Client: The target is the GSKIP domain-containing protein from Sistotremastrum.

Target sequence: MGDFYRDEMTRALSEQSYGISAYSISTSSRMDADAEVTILEGSKCTIHLNCNGYKLVAAAPAIPNTTTGVIYENMEELLQAVSPLFLKKRGELLVAKLNSRQRR

Starting nanobody, numbered sequentially: QVQLQESGGGLVQPGGSLRLSCIASGRINRSYILGWFRQVPGKERTFVSGIGVLGDTTYYVNSVKGRFTISRDRAKNTVYLQMNSLKPEDTAVYYCAAISISSEKIYWGQGTQVTVSS

Structure prediction before any mutation:
């Protein structure tokens, strides 16, 4: 219970490791967690998780056409919104799944 | 929620060409792949080709690479599959599909028959 947001952030990012360069949990509390995520485009993103969901807090360098403060239900939707290369990787995985189910 | 209408199927000789079209409407955003599946009687629908809405990334199953080309007209929300050098094993019902990358849910068109026979 006390580590819920840290554990959830860690789970969410580990599941998305195929589509990001690196991540680390920077801070956590009983009510939230922050992570630093390097997207495939190179920007280092600060992502905040609390009971409302996931939010991009900052990016260095800044990500064009990205709105900070938007709340996403899951890490995947956030990464799809801020990282075109993440979306491409996820699409590649989805297509690979569809092809592997067709071997029979 | 998502509406798909395909056209362009038909009967063609081996080595021939067909062009399939699909008009997509409804709630389609940048997290979708638009594309084509095909189905032979008695078998499951199988992926053929897709194009990502964001960035127009193209995907092909190996058996059609070099023969089929997927493209789209963003202004008309229309996806095309140019099928060249057709073989009898390409005979199937071809379904237009909209695939949510997020949920992996697939929305289907009604299907169009492609028959490759001498």
């Amino acid at each position: 219970m006390g580590d819920f947001y840290r554990d959830e952030m860690t789970r969410a990012l580990s599941e998305q490791s195929y589509g990001i360069s690196a991540y680390s949990i920077s801070t956590s509390s009983r009510m939230d967690a922050d992570a630093e995520v390097t997207i495939l485009e190179g920007s280092k993103c600060t992502i905040h998780l609390n009971c409302n969901g996931y939010k991009l807090v900052a990016a260095a360098p800044a990500i064009p056409n990205t709105t900070t403060g938007v709340i996403y239900e899951n890490m995947e939707e956030l990464l799809q919104a801020v990282s075109p290369l993440f979306l491409k990787k996820r699409g590649e995985l989805l297509v690979a799944k569809l092809n592997s189910r067709q071997r029979r | 929620q998502v509406q798909l209408q395909e056209s362009g199927g038909g009967l063609v000789q081996p080595g021939g060409s067909l062009r399939l079209s699909c008009i997509a409407s409804g709630r389609i955003n940048r997290s979708y792949i638009l594309g084509w599946f095909r189905q032979v009687p008695g078998k499951e629908r199988t992926f053929v080709s897709g194009i990502g809405v964001l960035g127009d990334t193209t995907y092909y199953v190996n058996s059609v690479k070099g023969r089929f080309t997927i493209s789209r007209d963003r202004a008309k929300n229309t996806v095309y599959l140019q099928m060249n050098s057709l073989k009898p094993e390409d005979t199937a019902v071809y379904y237009c599909a909209a695939i949510s990358i997020s949920s992996e849910k697939i929305y289907w068109g009604q299907g169009t028959q492609v028959t490759v026979s001498s």

Consultant: All structures and binding outcomes here are predictions from modeled complexes, not measurements.

Client: Up, down or flat: predicted binding after R30->S and S100->N in the binder?

Consultant: Flat. In CDR1, R30 rests against the target's A81, whereas serine only grazes target L87. In CDR3, either residue at 100 just brushes target L94. The starting design remains the parent sequence.

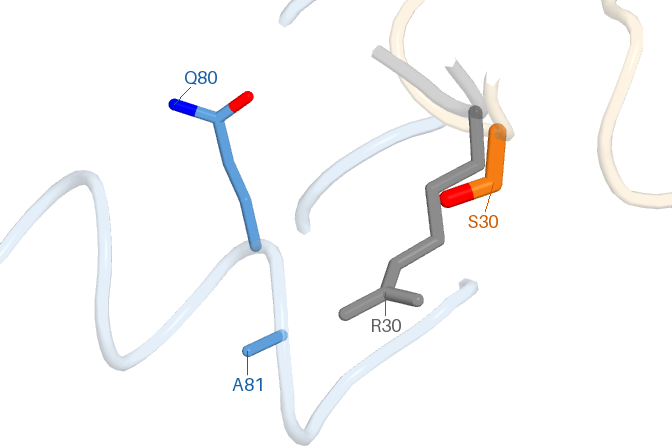
R30->S near target Q80 and A81, with the old side chain gray, the new one orange and target residues blue. Only one of the repeated predictions is pictured each time, with dashes for its possible hydrogen bonds; some don't hold up in repeat predictions, and the text doesn't count them.

Client: Rate L54->M for its expected effect on binding.

Consultant: Neutral, most likely. This CDR2 leucine lies against the target's P84 and L87, and methionine reaches the same pair. Both are hydrophobic and similar in size, which may explain the tie. L54 stays.

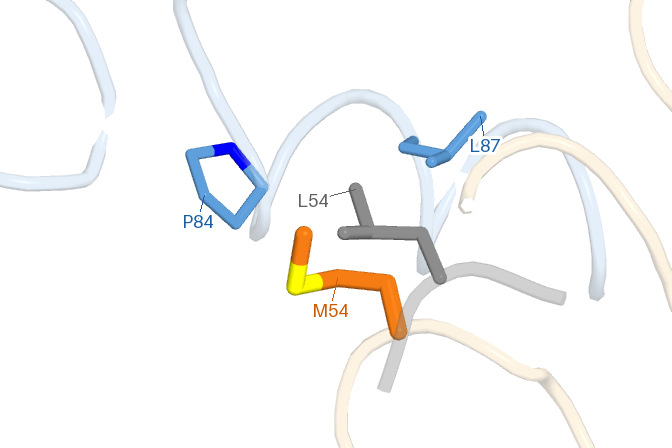
L54->M beside target P84 and L87.

Client: Does I101->E improve predicted affinity?

Consultant: No, it drops sharply. I101, in CDR3, sits against target L87, R90 and G91, and its backbone hydrogen-bonds to R90. The mutant cannot be placed reliably on the target. Despite the nearby arginine, putting a charge into this largely nonpolar contact probably costs too much.

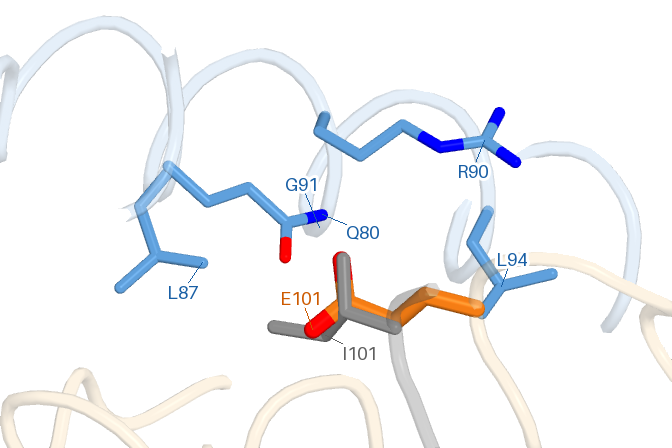
I101->E among target Q80, L87, R90, G91 and L94.

Client: What is the predicted binding consequence of I33->L with S102->D?

Consultant: Decline. In the parent sequence, I33 of CDR1 touches target G91, while S102 of CDR3 hydrogen-bonds to target Q80 and, through its backbone, to R90. The mutant's binding position is uncertain. Aspartate might be repelled by the target's nearby E76, or leucine might fit poorly, but the two effects cannot be separated.

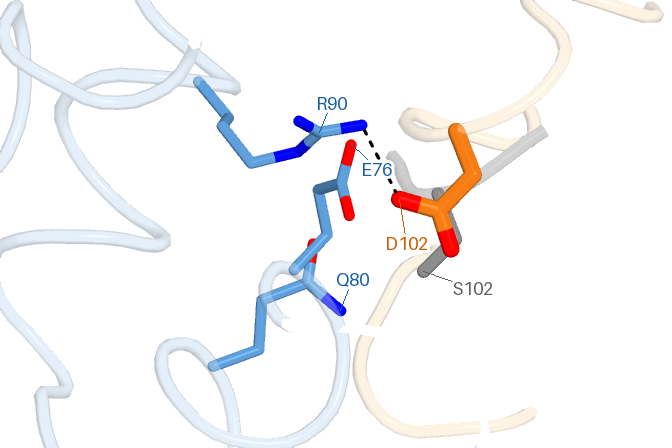
S102->D near target E76, Q80 and R90.

Client: What does G52->L do to modeled affinity?

Consultant: Raises it. Glycine at this CDR2 position has no stable contact, while leucine reaches target K88, plausibly filling space beside the lysine's nonpolar stem. The binder's S31 also gains contact with target L87. The gain comes despite lost contacts from binder I33 to G91 and T57 to K88, and the loss of S102's backbone bond to R90. This mutant becomes the parent sequence.

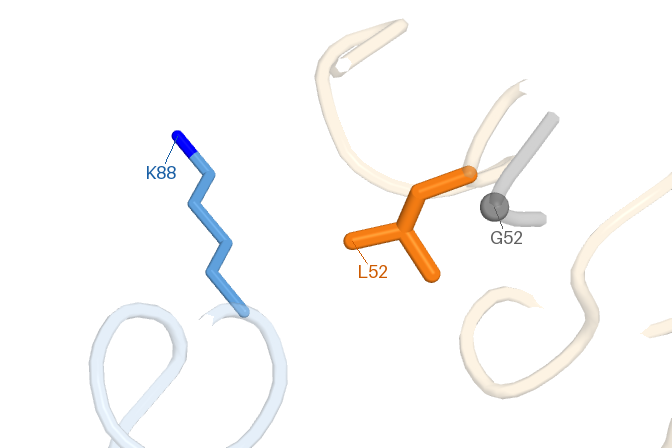
G52->L beside target K88.

Client: Is predicted binding up, down or flat after S31->M?

Consultant: Down. Serine in CDR1 touches target L87, but methionine finds no lasting partner and the binder shifts. Binder R30 gains a salt bridge to target E77, and binder Y32 engages Q80 and L87. However, R30 loses its hydrogen bonds to the target backbone at Q80 and A81, and L54 leaves target P84. The longer side chain seems to unseat the loop.

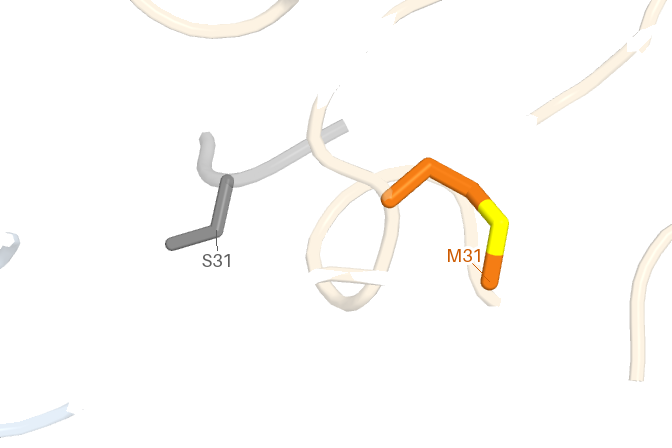
S31->M with the old binder laid onto the new pose, and no target residue close enough to draw.

Client: How do you rate L52->F for expected binding?

Consultant: Probably neutral. Phenylalanine keeps leucine's contact with target K88 and adds G91. Binder I33 regains G91 and S102 regains its backbone bond to R90, but binder L54 loses L87 and Y59 loses G91. The gains and losses appear to cancel, so L52 stays.

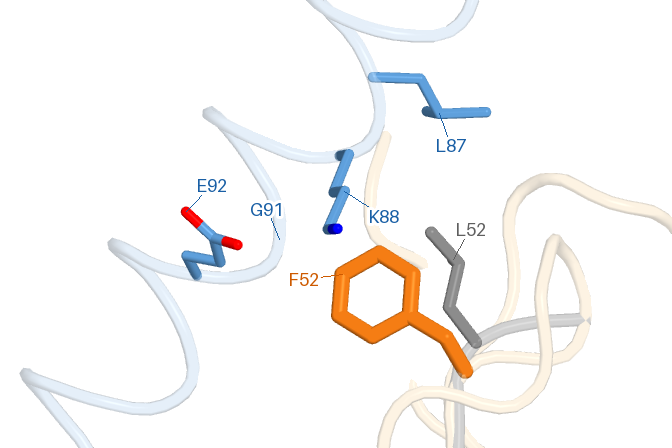
L52->F among target L87, K88, G91 and E92.

Client: Is affinity predicted to improve with L52->Y?

Consultant: No, it falls steeply. Leucine leans on target K88, whereas the tyrosine mutant has no dependable modeled placement. Since phenylalanine is tolerated, the ring alone is unlikely to be the problem. The added hydroxyl may lack room or a hydrogen-bonding partner.

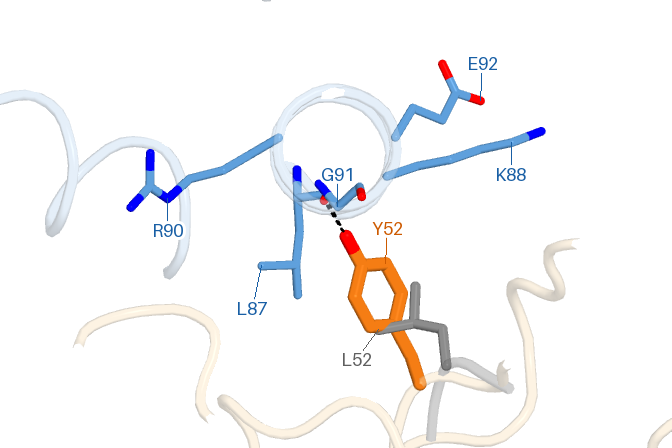
L52->Y among target L87, K88, R90, G91 and E92.

Client: Give me a verdict on the predicted effect of S31->W on binding.

Consultant: Decline. Tryptophan extends serine's contact with target L87 to Q80 and A81. Yet binder R30 again loses its bonds to the backbone of those two residues, and L52 moves from target K88 to L87, leaving K88 to binder T57. The extra bulk apparently displaces more useful interactions than it supplies.

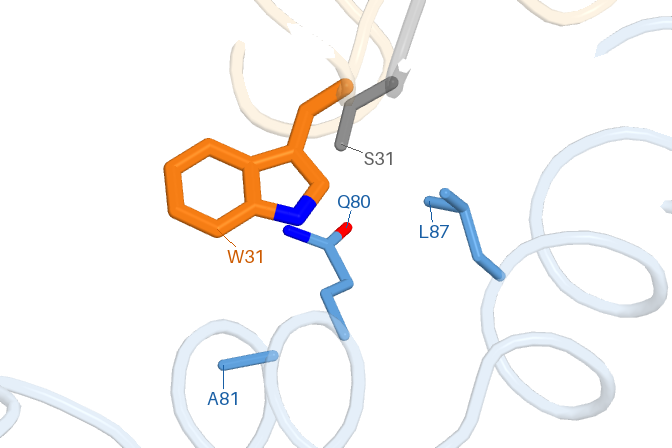
S31->W beside target Q80, A81 and L87.

Client: What does Y59->I do to predicted affinity?

Consultant: Lowers it. This CDR2 tyrosine spans target G91, E92 and V95, and isoleucine retains only V95. Binder F47 gains contact with target N99 and S102's backbone bond to R90 returns, but binder F37 loses L98 and R30 loses its bond to A81. Isoleucine seems to give up surface without adding an interaction of its own.

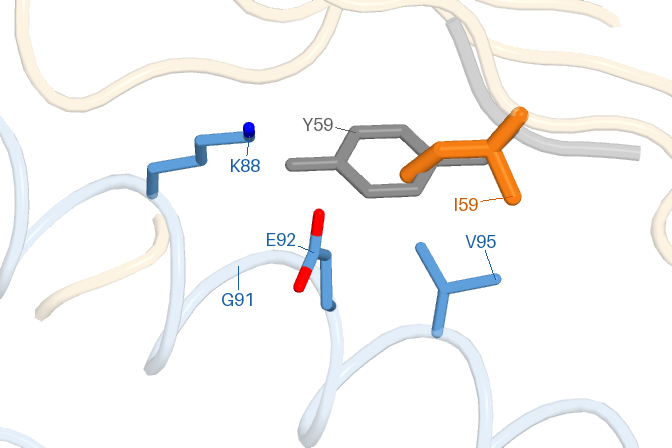
Y59->I near target K88, G91, E92 and V95.

Client: Up, down or flat for modeled binding after Y59->N?

Consultant: Up. Asparagine also keeps only V95 of tyrosine's partners, but its amide hydrogen-bonds to target N99, which isoleucine's side chain cannot do. That bond plausibly explains the difference, perhaps helped by new contacts from binder R30 to target L87 and from I33 to G91 and L94. The parent sequence now carries L52 and N59.

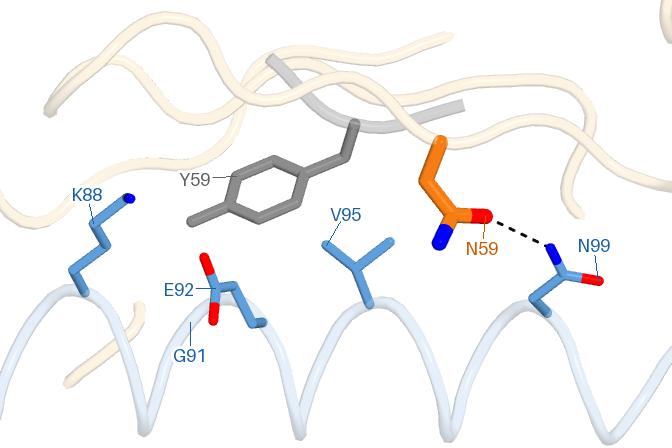
Y59->N near target K88, G91, E92, V95 and N99.

Client: Rate the expected effect of S103->K on binding.

Consultant: Harmful, most likely. Neither residue at this CDR3 position holds a contact with the target. Two bonds made by the binder's backbone disappear, from F47 to target Q102 and from S102 to target R90. The effect looks indirect, and the local contacts do not explain it.

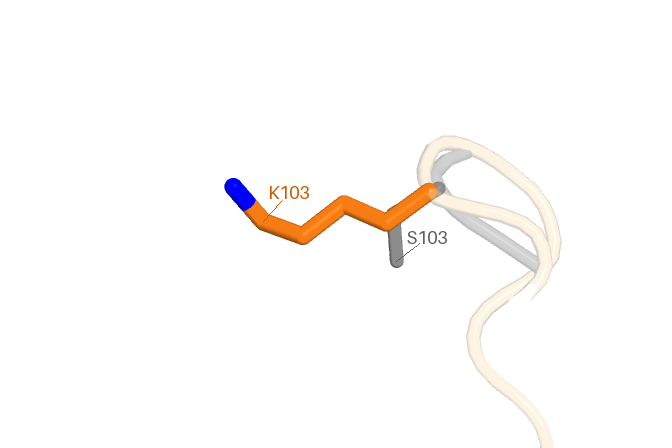
S103->K, with no target residue close enough to draw.

Client: Do S31->M and L54->I together improve predicted affinity?

Consultant: No, it drops a long way. In the parent sequence, S31 touches target L87, and L54 covers target P84, L87 and K88. The mutant yields no trustworthy arrangement of the complex. Methionine's earlier showing makes it a suspect, but this pair alone cannot assign blame.

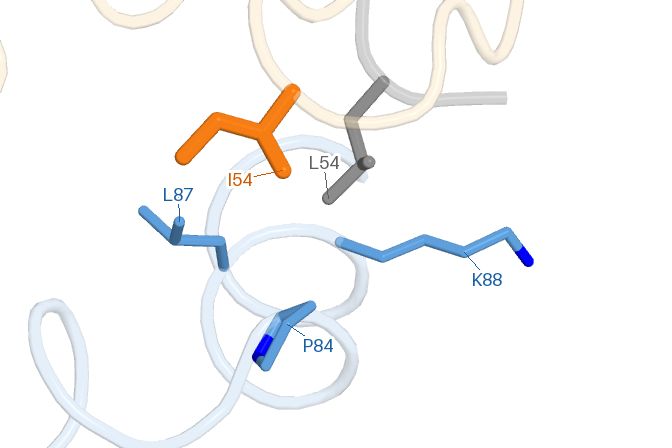
L54->I beside target P84, L87 and K88.

Client: What is predicted for binding with S31->M alone, now that the parent sequence has N59?

Consultant: Decline, and a large one. Serine's contact with target L87 again gives way to a complex that cannot be modeled with confidence. Methionine is enough to produce a drop of this kind, so the previous mutant says little about isoleucine at 54.

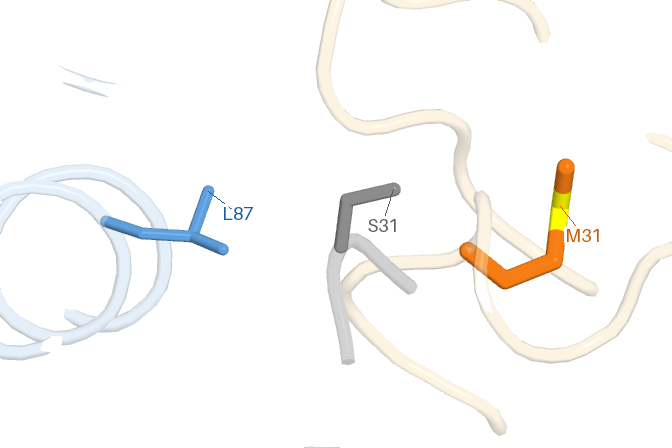
S31->M near target L87, with the mutant laid onto the earlier design's pose.

Client: What do S31->R and N59->M do to computed affinity?

Consultant: Lower it greatly. Arginine keeps serine's contact with target L87, adds Q80 and forms a salt bridge with E77. Methionine gives up asparagine's V95 contact and N99 bond, and merely skims target E92. Despite some new contacts elsewhere, binder R30 loses L87 and I33 loses L94 and V95. Either bulk at 31 or the missing amide at 59 could be responsible, or both.

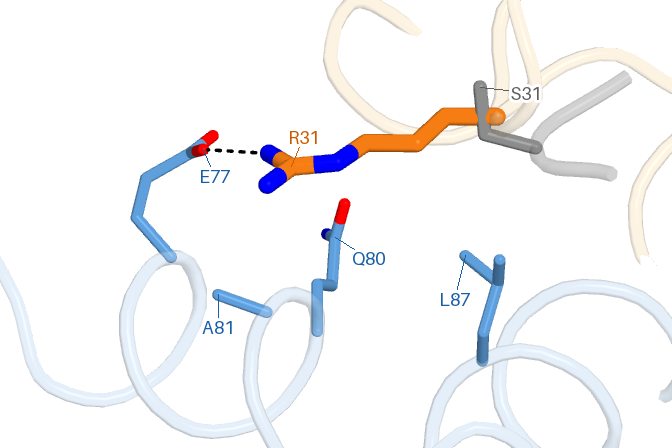
S31->R near target E77, Q80, A81 and L87.

Client: Up, down or flat: expected binding after L54->I and S102->V?

Consultant: Up. Isoleucine keeps leucine's partners, target P84, L87 and K88. Valine trades serine's hydrogen bond to target Q80 for close contact with E76, E77 and Q80, presumably along their nonpolar stems, and retains the backbone bond to R90. Binder L52 gains target E92, while I33 loses V95. Neither substitution is tested alone, so the credit goes to the pair, and both join the parent sequence.

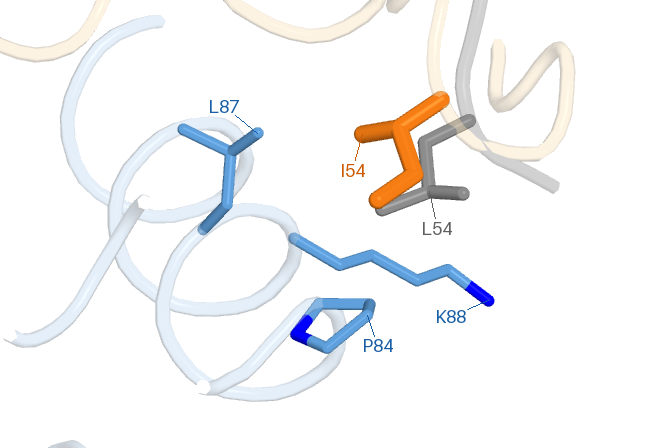
L54->I beside target P84, L87 and K88.

Client: How do you rate I54->V for predicted binding?

Consultant: Probably harmful. Valine still meets target P84, L87 and K88, and binder I33 regains V95. However, binder R30 loses its bond to the backbone of target Q80, and V102 loses target E77. With one carbon fewer, valine may fill this patch less well and subtly alter how the loops sit. I54 stays.

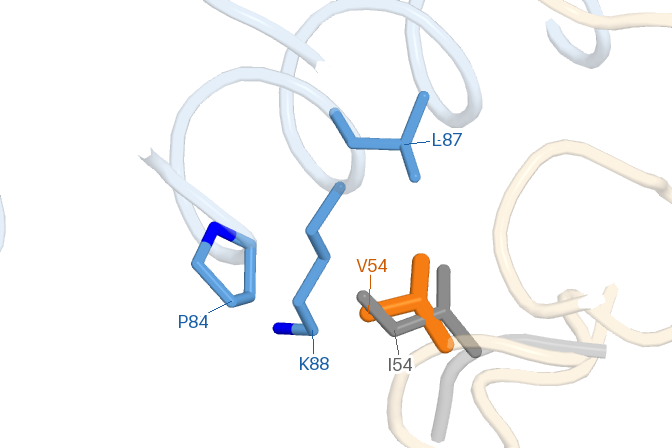
I54->V beside target P84, L87 and K88.

Client: Which design is best overall?

Consultant: The one carrying G52->L, L54->I, Y59->N and S102->V. It is predicted to bind far better than the starting nanobody, with a confidently modeled interface.

Its sequence is: QVQLQESGGGLVQPGGSLRLSCIASGRINRSYILGWFRQVPGKERTFVSGILVIGDTTNYVNSVKGRFTISRDRAKNTVYLQMNSLKPEDTAVYYCAAISIVSEKIYWGQGTQVTVSS

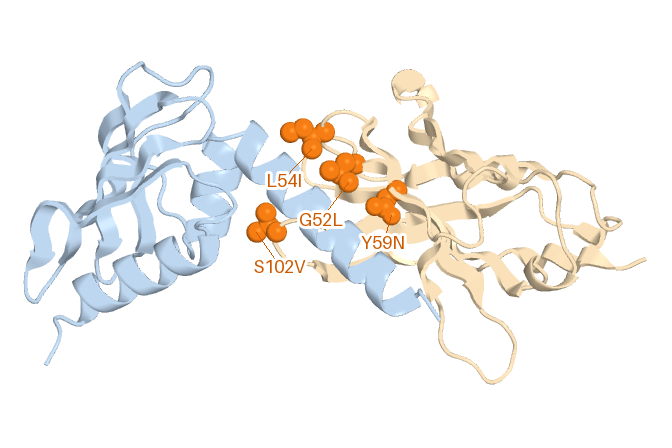
The final complex, with the target pale blue, the binder pale orange and side chains that differ from the start shown as orange spheres.

Client: What does this target want from a binder?

Consultant: The predictions favor mostly nonpolar coverage of its helical surface from E76 to Q102, secured by a few hydrogen bonds. In CDR2, they favor leucine or phenylalanine at 52 against target K88 and G91, and a hydrophobic residue larger than valine at 54 against P84, L87 and K88. At 59, they prefer asparagine, which bonds to target N99.

In CDR3, they favor isoleucine at 101 against target L87, R90 and G91, and valine at 102, at least together with I54. Both hold target R90 through their backbones, and binder E104 adds a salt bridge to it. In CDR1, a small serine at 31 appears to let R30 reach the target backbone at Q80 and A81, while I33 covers G91 and L94. The framework's F37, T46 and F47 together cover target V95, L98, N99 and Q102, though no substitution tests them.

The predictions argue against bulk at binder position 31, glycine or tyrosine at 52, isoleucine at 59, glutamate at 101 and lysine at 103. They also disfavor L33 paired with D102. A side chain that adds contacts can still lower predicted affinity, apparently by disturbing those its neighbors already make.